Fitting a nanobody to an acidic and hydrophobic site on a Vibrio monooxygenase

A surface that sets glutamates beside hydrophobic side chains asks two things of a binder. It must cover the nonpolar groups closely, and it must offer hydrogen bonds or opposite charges to the carboxylates it shields from water. That was the problem on this target, a putative quinol monooxygenase from Vibrio, where the site spanned helices and neighboring strands. All structures here were computed, and every verdict on binding is a prediction from a modeled interface, not a measurement.

Target sequence: MYAVIVNFDIVPDEFDAFLPQMKANANASLQEPQCEQFDVCWNEGENTVFLYELYHSEEAFQFHLETAHFKHFNETTHHMISGKRITCFSQVHQNTRSDNS

Starting nanobody: DVQLVESGGGVVQPGGSLRLSCVASGYPVSEFSMGWYRQAPGKEREKVAHILFSGKLNYADSAKGRFTISRDESKNTVYLQMNSLRPEDTAAYYCRAILLATLNPYWGQGTLVTVSS

Co-folded model of the target and the binder:
Amino acid sequence: MYAVIVNFDIVPDEFDAFLPQMKANANASLQEPQCEQFDVCWNEGENTVFLYELYHSEEAFQFHLETAHFKHFNETTHHMISGKRITCFSQVHQNTRSDNS
Amino acid sequence: DVQLVESGGGVVQPGGSLRLSCVASGYPVSEFSMGWYRQAPGKEREKVAHILFSGKLNYADSAKGRFTISRDESKNTVYLQMNSLRPEDTAAYYCRAILLATLNPYWGQGTLVTVSS
């Protein structure tokens, strides 16, 4: 497993336009065969967005960066972003909630 | 400002060797995921070899055992050493890099490799 943490600072006037595009990219990314998780987190009134992305491998993250949906997202949103910080983790202790029905 | 400049393409006989170079500007090569794609006439562009953000090396099956990707941080350059070249290796070869800080992709202009007798 390979984890990617992204923190965005968003231009305040662009936040309402950014969030739907980020959610659309997250939904498309989860359809990638090797994307395990893609969470979008924010607080109202704060112009920041946090991503937790989990891939099966670093190669899977590289594949994600080459997808049409990521390229489209990146091209259409770059002017909305005032800051971006990315941290990658090659070691993940993954926990999954079990269903005991 | 990131730019990628390829060189080293040319015409070579089957069984020959070429070394492609991609000089990066703007950031150290260690801050990119970086590698080579190729496109033969009438075909889709395909990955050949690349260096991941971690420094791990990946090769396409068609390149494995014949091509070697490497980087030289002192010259800010990524190399593709191509040995045992075949006519099916004839293509335009493109350097591609992704900067970790932004995840923005960059492409070079391409360098032509022709393998023929």

Numbering runs sequentially along each chain and follows no antibody scheme. In the starting model, the binder's CDR2 lay against target Glu58, Glu59 and Gln62, and Ser33 of CDR1 also hydrogen-bonded to that glutamine. Framework residues Tyr37 and Lys47 met target Glu66, while CDR3 reached the hydrophobic patch formed by target Phe61, Leu65, Phe70 and Ile86. A script chose the replacements, all in the binder. Each variant was built on and compared with the best design so far, here called the parent sequence.

The first variant changed threonine 102 to aspartate in CDR3, where the threonine's backbone hydrogen-bonded to target Lys84. The replacement was predicted to be neutral and was not kept. Aspartate made the same bond, as one might expect of a contact belonging to the main chain, and formed no salt bridge with the lysine.

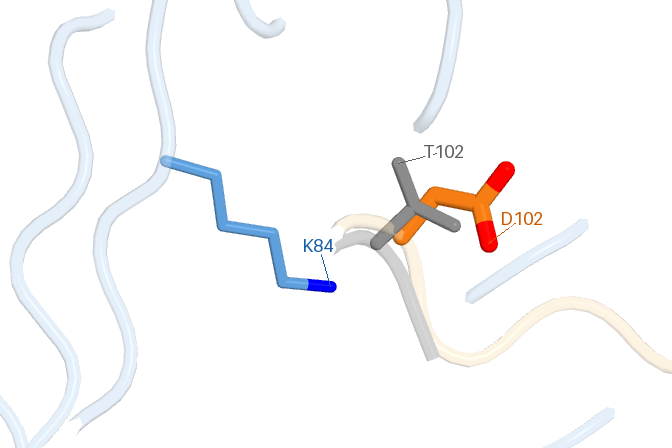
Threonine 102 to aspartate beside target Lys84, with the old side chain in gray, the new one in orange and target residues in blue. These views use one predicted model apiece and draw its polar contacts as dashes; the text goes by what most predictions agree on, which may be fewer bonds.

Serine 33 to arginine, phenylalanine 53 to isoleucine and lysine 56 to threonine came together. Ser33 had hydrogen-bonded to target Gln62, and Lys56 had paired with target Glu59. Phe53 had rested on target Phe61 and Leu65 while its backbone bonded to Glu58. This variant ranked far worse, and the model could not place it reliably. Crowding by arginine, loss of the ring and loss of the salt bridge were all plausible causes, but could not be separated.

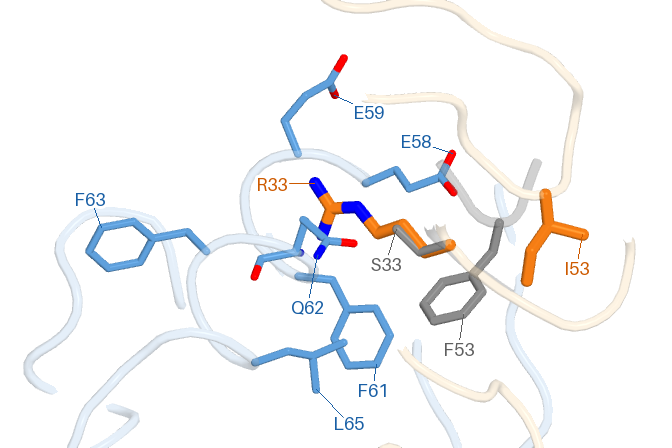
Serine 33 to arginine and phenylalanine 53 to isoleucine, laid onto the earlier pose near target Glu58, Phe61, Gln62 and Leu65.

Next, CDR3 leucine 100, which only grazed target Ile86 and Cys88, went to glutamine. Predicted affinity decreased. Glutamine made the same faint contacts, while the salt bridge from binder Lys56 to target Glu59 disappeared. A polar amide may be a poor neighbor for these nonpolar strand residues, even at the rim of the site.

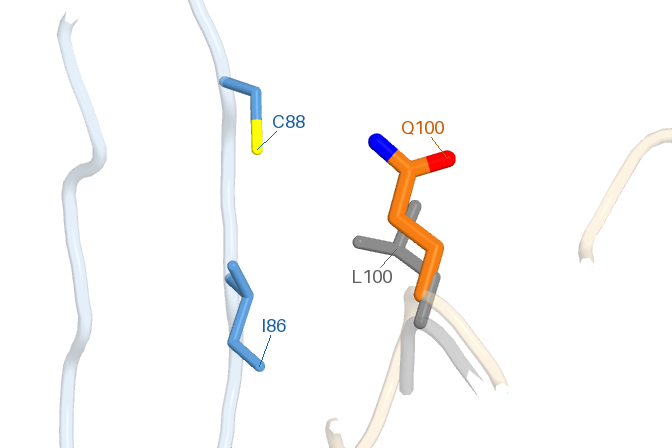
Leucine 100 to glutamine near target Ile86 and Cys88.

Isoleucine 98 to phenylalanine altered a CDR3 residue that leaned on target Leu65. The variant ranked better and became the parent sequence. The ring kept Leu65 and extended across target Gln62 and Glu66, probably covering more of the helix than isoleucine could. Binder Arg96 lost its salt bridge to Glu66, but also its unfavorable closeness to target Lys71, which may have offset that loss.

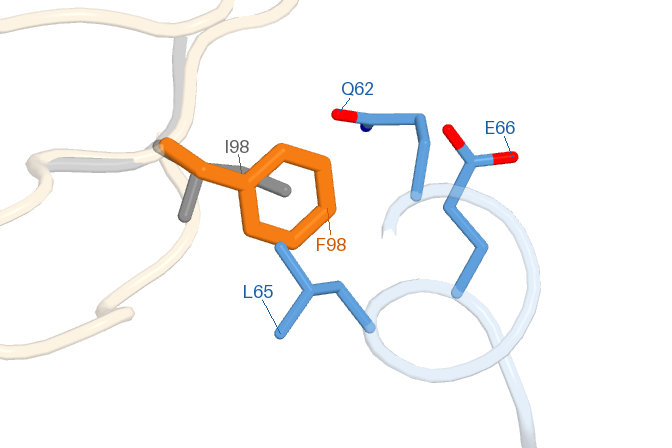
Isoleucine 98 to phenylalanine against target Gln62, Leu65 and Glu66.

In CDR2, leucine 52 lay across target Glu58, Glu59 and Gln62. Changing it to phenylalanine was predicted to be deleterious. The ring touched the same residues, so its extra bulk reached nothing new and may have fitted less comfortably. Binder Arg96 also recovered both its salt bridge to target Glu66 and its proximity to Lys71.

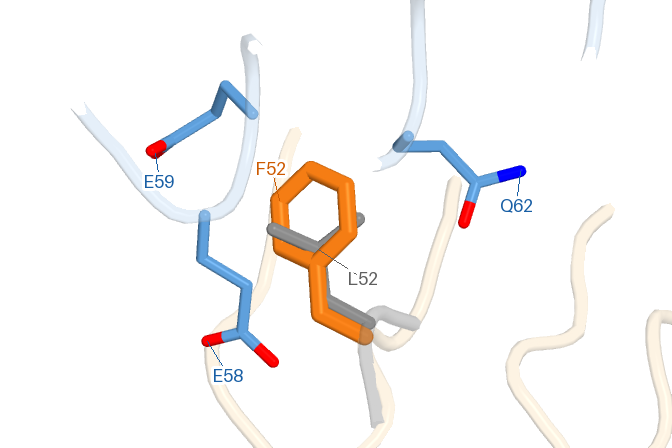
Leucine 52 to phenylalanine against target Glu58, Glu59 and Gln62.

Alanine 101 to proline involved a CDR3 residue in glancing contact with target Lys84 and Ile86. It ranked worse. The contacts were unchanged and did not explain this, though the loop may prefer a small, unconstrained residue here.

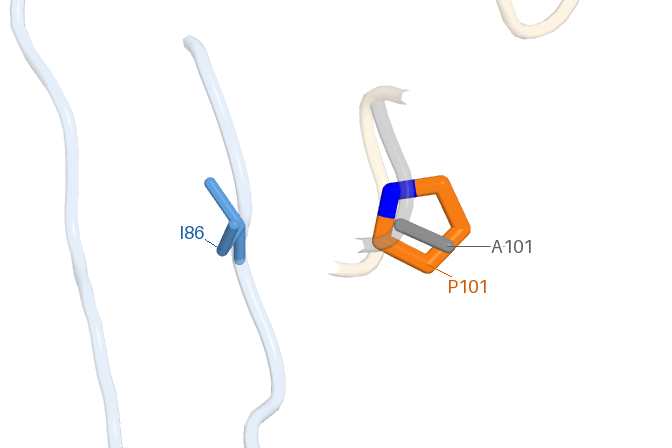
Alanine 101 to proline near target Ile86.

Further along CDR3, asparagine 104, which hydrogen-bonded to target Asn74, was replaced by methionine. Predicted affinity stayed about level, and the parent sequence was retained. Methionine lay against Asn74, and the backbone of binder Leu103 picked up a hydrogen bond to that residue, so the exchange was apparently an even one.

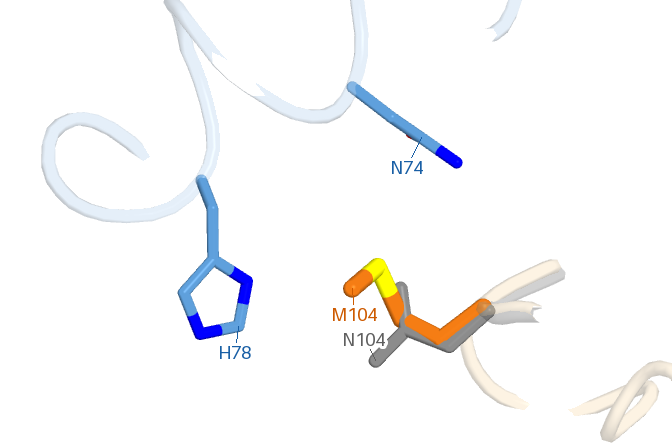
Asparagine 104 to methionine near target Asn74 and His78.

Another variant combined phenylalanine 98 to leucine, leucine 100 to histidine and threonine 102 to glutamine. Phe98 had covered target Gln62, Leu65 and Glu66, Leu100 had brushed Ile86 and Cys88, and Thr102 had made the backbone bond to Lys84. Predicted affinity decreased sharply, and no trustworthy binding geometry emerged. Losing the ring at 98 and adding polarity at 100 both echoed earlier results, but neither was isolated here.

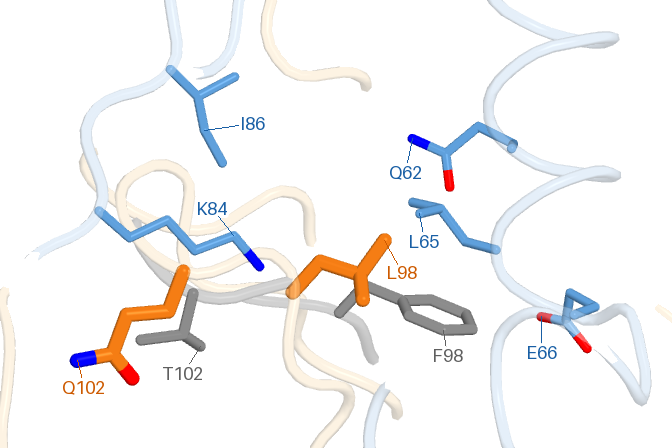
Phenylalanine 98 to leucine and threonine 102 to glutamine, with target Gln62, Leu65, Glu66, Lys84 and Ile86.

Serine 54 to threonine was then joined with leucine 100 to histidine and asparagine 104 to aspartate. Ser54 had held target Glu58 through both backbone and hydroxyl, Leu100 had skimmed the strands, and Asn104 had bonded to target Asn74. The set was predicted to be strongly deleterious, and its position on the target was uncertain. A branched residue could have disturbed the grip on Glu58, although either CDR3 replacement might equally have been responsible.

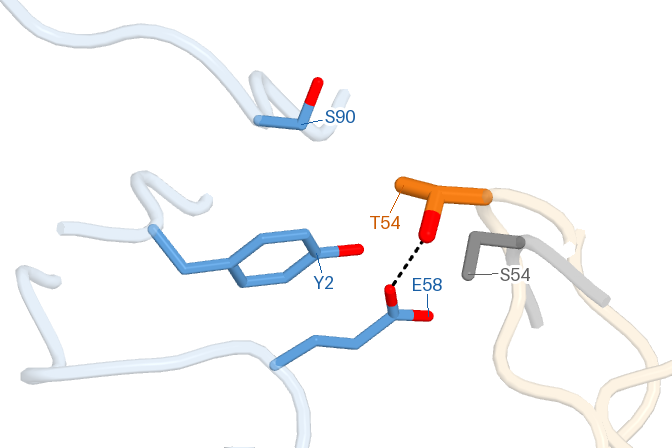
Serine 54 to threonine, with target Tyr2, Glu58 and Ser90.

Leucine 52 to arginine put a positive charge where the leucine had contacted target Glu58, Glu59 and Gln62. It ranked far worse, with no dependable model of the complex. Taken with the phenylalanine result, this suggested a space suited to a compact aliphatic group. Neighboring glutamates may be no help to an arginine that lacks room to pair with them.

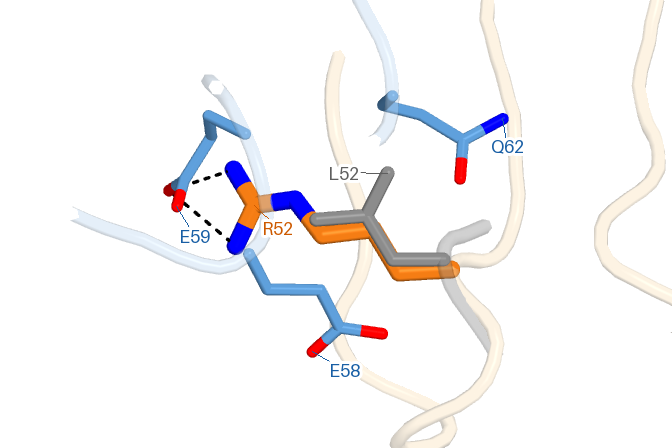
Leucine 52 to arginine, with target Glu58, Glu59 and Gln62.

Phenylalanine 98 to leucine returned alongside leucine 100 to phenylalanine and leucine 103 to asparagine. Phe98 had lain along the target helix and Leu100 at the edge of the strands, while Leu103 had nestled among target Phe61, Leu65, Phe70 and Ile86. A large decrease in affinity was predicted, and the binder found no convincing placement. An amide in that hydrophobic patch was an obvious suspect, but the accompanying replacements prevented a firm assignment.

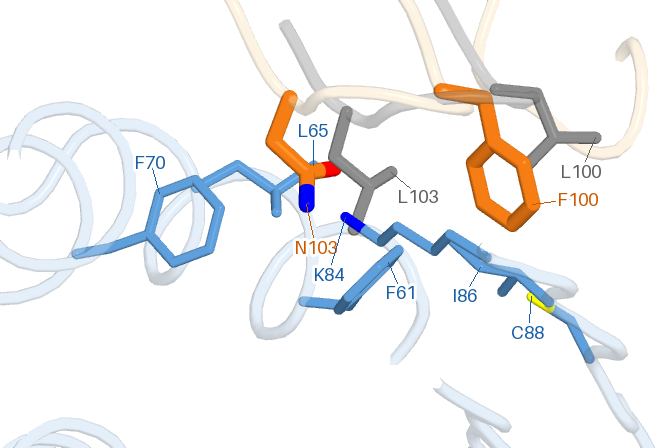
Leucine 103 to asparagine and leucine 100 to phenylalanine, with target Phe61, Leu65, Phe70, Ile86 and Cys88.

Arginine 96 to glutamine was tried with threonine 102 to aspartate and asparagine 104 to methionine. In this parent sequence Arg96, at the base of CDR3, had no persistent contact with the target, while Thr102 and Asn104 still bonded to target Lys84 and Asn74. The combination was predicted to be beneficial, and all three replacements were carried forward. Gln96 likewise made no lasting contact, Asp102 kept the backbone bond, and Met104 rested on Asn74. Since the latter two had been neutral separately, removing an unpaired charge may have helped. Gln96 was never tested alone, however, and the replacements may have acted together.

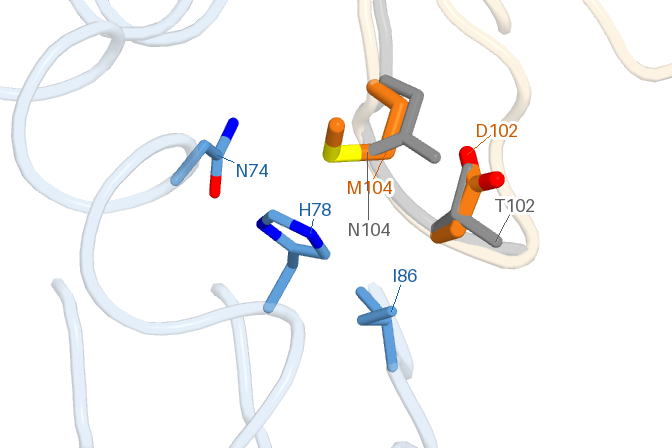
Threonine 102 to aspartate and asparagine 104 to methionine, with target Asn74, His78 and Ile86.

Alanine 101, still only skirting target Lys84 and Ile86, was changed to glutamate. The variant ranked worse. Glutamate gained no salt bridge to the lysine, and its contacts remained marginal. As with proline, the cause was not evident from the contacts and may have lain within the loop.

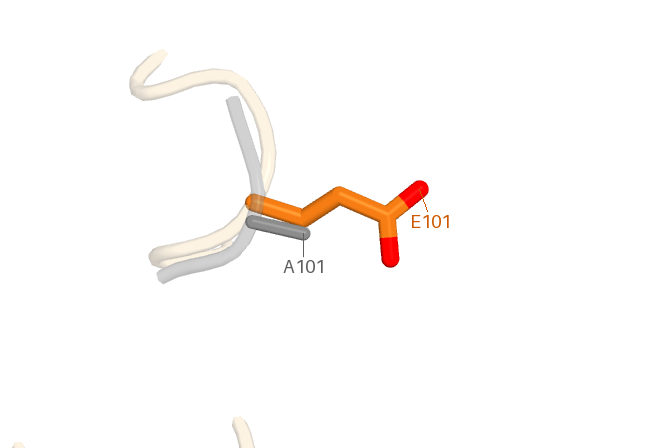
Alanine 101 to glutamate, with no target residue close enough to be drawn.

Asparagine 58 to histidine altered a CDR2 residue just within reach of target Glu59. The ranking was essentially unchanged, so asparagine stayed. Histidine touched the glutamate just as lightly, and binder Lys56 lost some packing against it, with little apparent consequence.

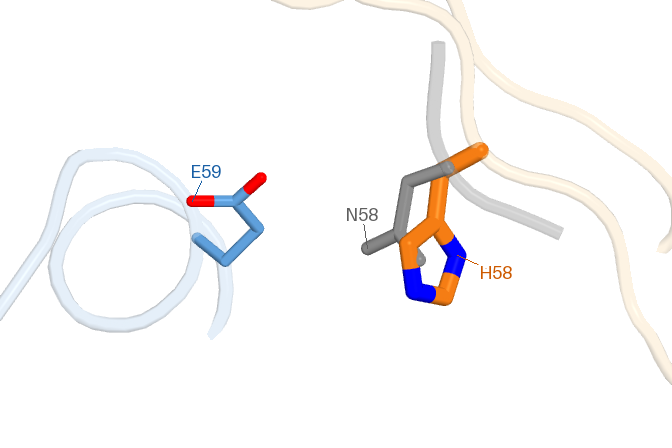
Binder asparagine 58 to histidine near target Glu59.

Leucine 103 to serine shortened the side chain seated among target Phe61, Leu65, Phe70 and Ile86. Predicted affinity decreased. Of that patch, serine retained only Phe70, though it made a backbone bond to target Asn74 and a hydrogen bond to Lys84. Binder Leu100 now packed against target Phe61 and Cys88, and binder Asp102 lost its bond to Lys84. The new contacts seemingly made up only part of the lost hydrophobic fit.

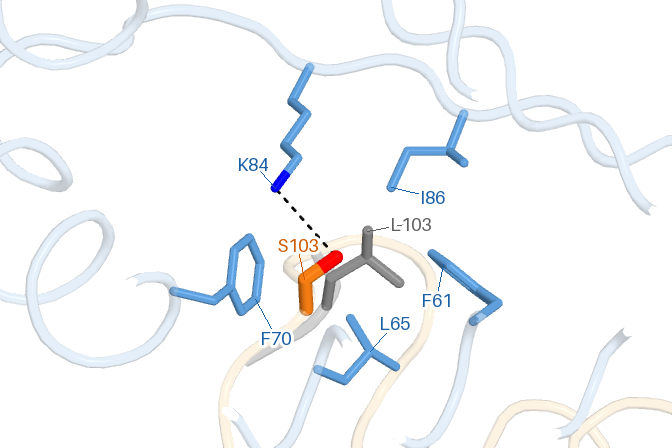
Leucine 103 to serine, with target Phe61, Leu65, Phe70, Lys84 and Ile86.

Serine 33 to alanine, asparagine 58 to isoleucine and phenylalanine 98 to isoleucine were made at once. The old residues had, respectively, hydrogen-bonded to target Gln62, grazed Glu59, and covered Gln62, Leu65 and Glu66. This variant ranked worse. Ala33 hardly reached Gln62, Ile58 packed against Glu59, and Ile98 touched only Leu65. The result agreed with the earlier preference for phenylalanine at 98, although the missing hydrogen bond or the new isoleucine at 58 could also have contributed.

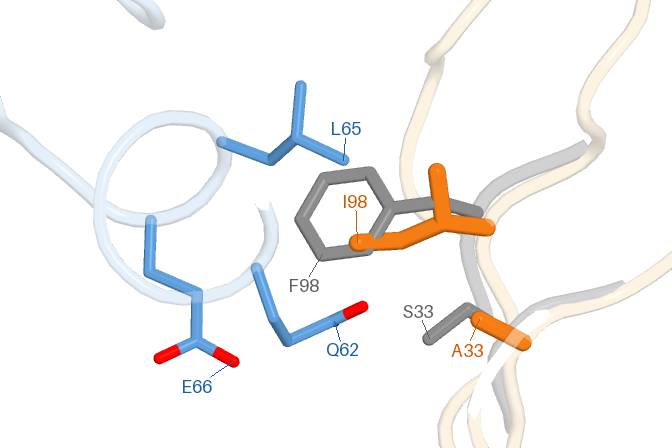
Phenylalanine 98 to isoleucine and serine 33 to alanine, with target Gln62, Leu65 and Glu66.

Leucine 103 to isoleucine changed the branching of the residue that met target Phe61, Leu65, Phe70 and Ile86, without changing its size. It was predicted to be strongly deleterious. Isoleucine lost Phe61, and binder Phe98 lost its contact with target Glu66. Shape evidently mattered as well as hydrophobicity. Serine may have cost less because the loop rearranged to put Leu100 on Phe61, a compensation not seen with isoleucine.

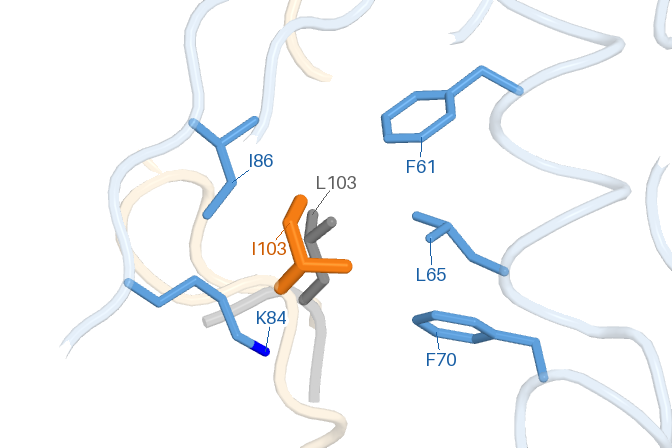
Leucine 103 to isoleucine, with target Phe61, Leu65, Phe70 and Ile86.

Leucine 57 to threonine concerned a CDR2 residue with no regular contact with the target. Predicted affinity increased, and the replacement was kept. Threonine made no steady contact either, but binder His50 regained the packing on target Gln62 seen in the starting model, while binder Phe53 drew away from target Phe61 and Leu65. The effect was presumably indirect, through the seating of CDR2, and the contacts alone did not account for it.

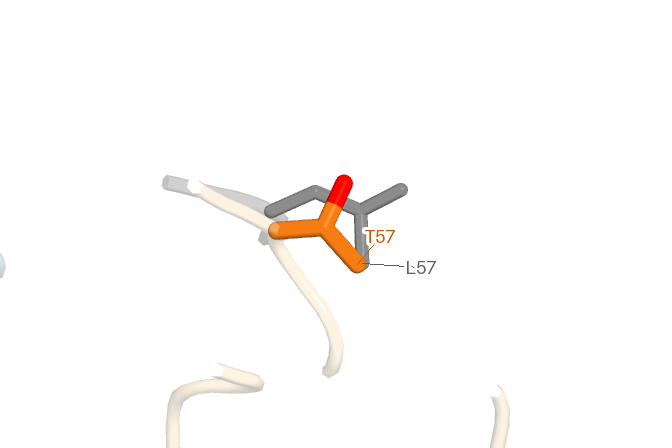
Leucine 57 to threonine, with no target residue close enough to be drawn.

That variant was the best overall. It carried Thr57, Gln96, Phe98, Asp102 and Met104, had a confidently modeled interface, and ranked far better than the starting nanobody.

Final nanobody: DVQLVESGGGVVQPGGSLRLSCVASGYPVSEFSMGWYRQAPGKEREKVAHILFSGKTNYADSAKGRFTISRDESKNTVYLQMNSLRPEDTAAYYCQAFLLADLMPYWGQGTLVTVSS

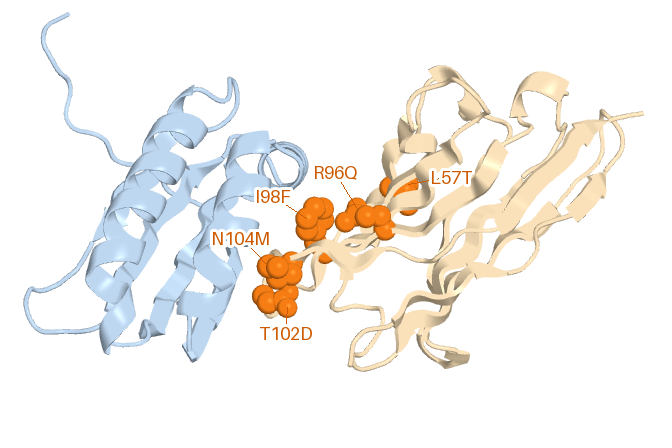
The final complex, with the target in pale blue, the binder in pale orange and side chains that differ from the start as orange spheres.

For this target, the predictions favored closely shaped hydrophobic side chains in CDR3: leucine at binder position 103 to fill the patch of target Phe61, Leu65, Phe70 and Ile86, and phenylalanine at 98 to span target Leu65 and Glu66. On the acidic side they favored a compact leucine at 52. Around it, the best model kept binder Phe53 and Ser54 bonded to target Glu58, Lys56 paired with Glu59, Ser33 and His50 on Gln62, and Tyr37 and Lys47 on Glu66, though none of these was tested alone. Positions 102 and 104 were more permissive, accepting aspartate and methionine while contact with target Lys84 and Asn74 persisted. Residues at or beyond the rim also mattered, with threonine preferred at 57, leucine at 100 and alanine at 101. The predictions argued against bulk at 52, against shortening or rebranching the leucine at 103, and against adding a charge merely because the target offered an opposite one nearby.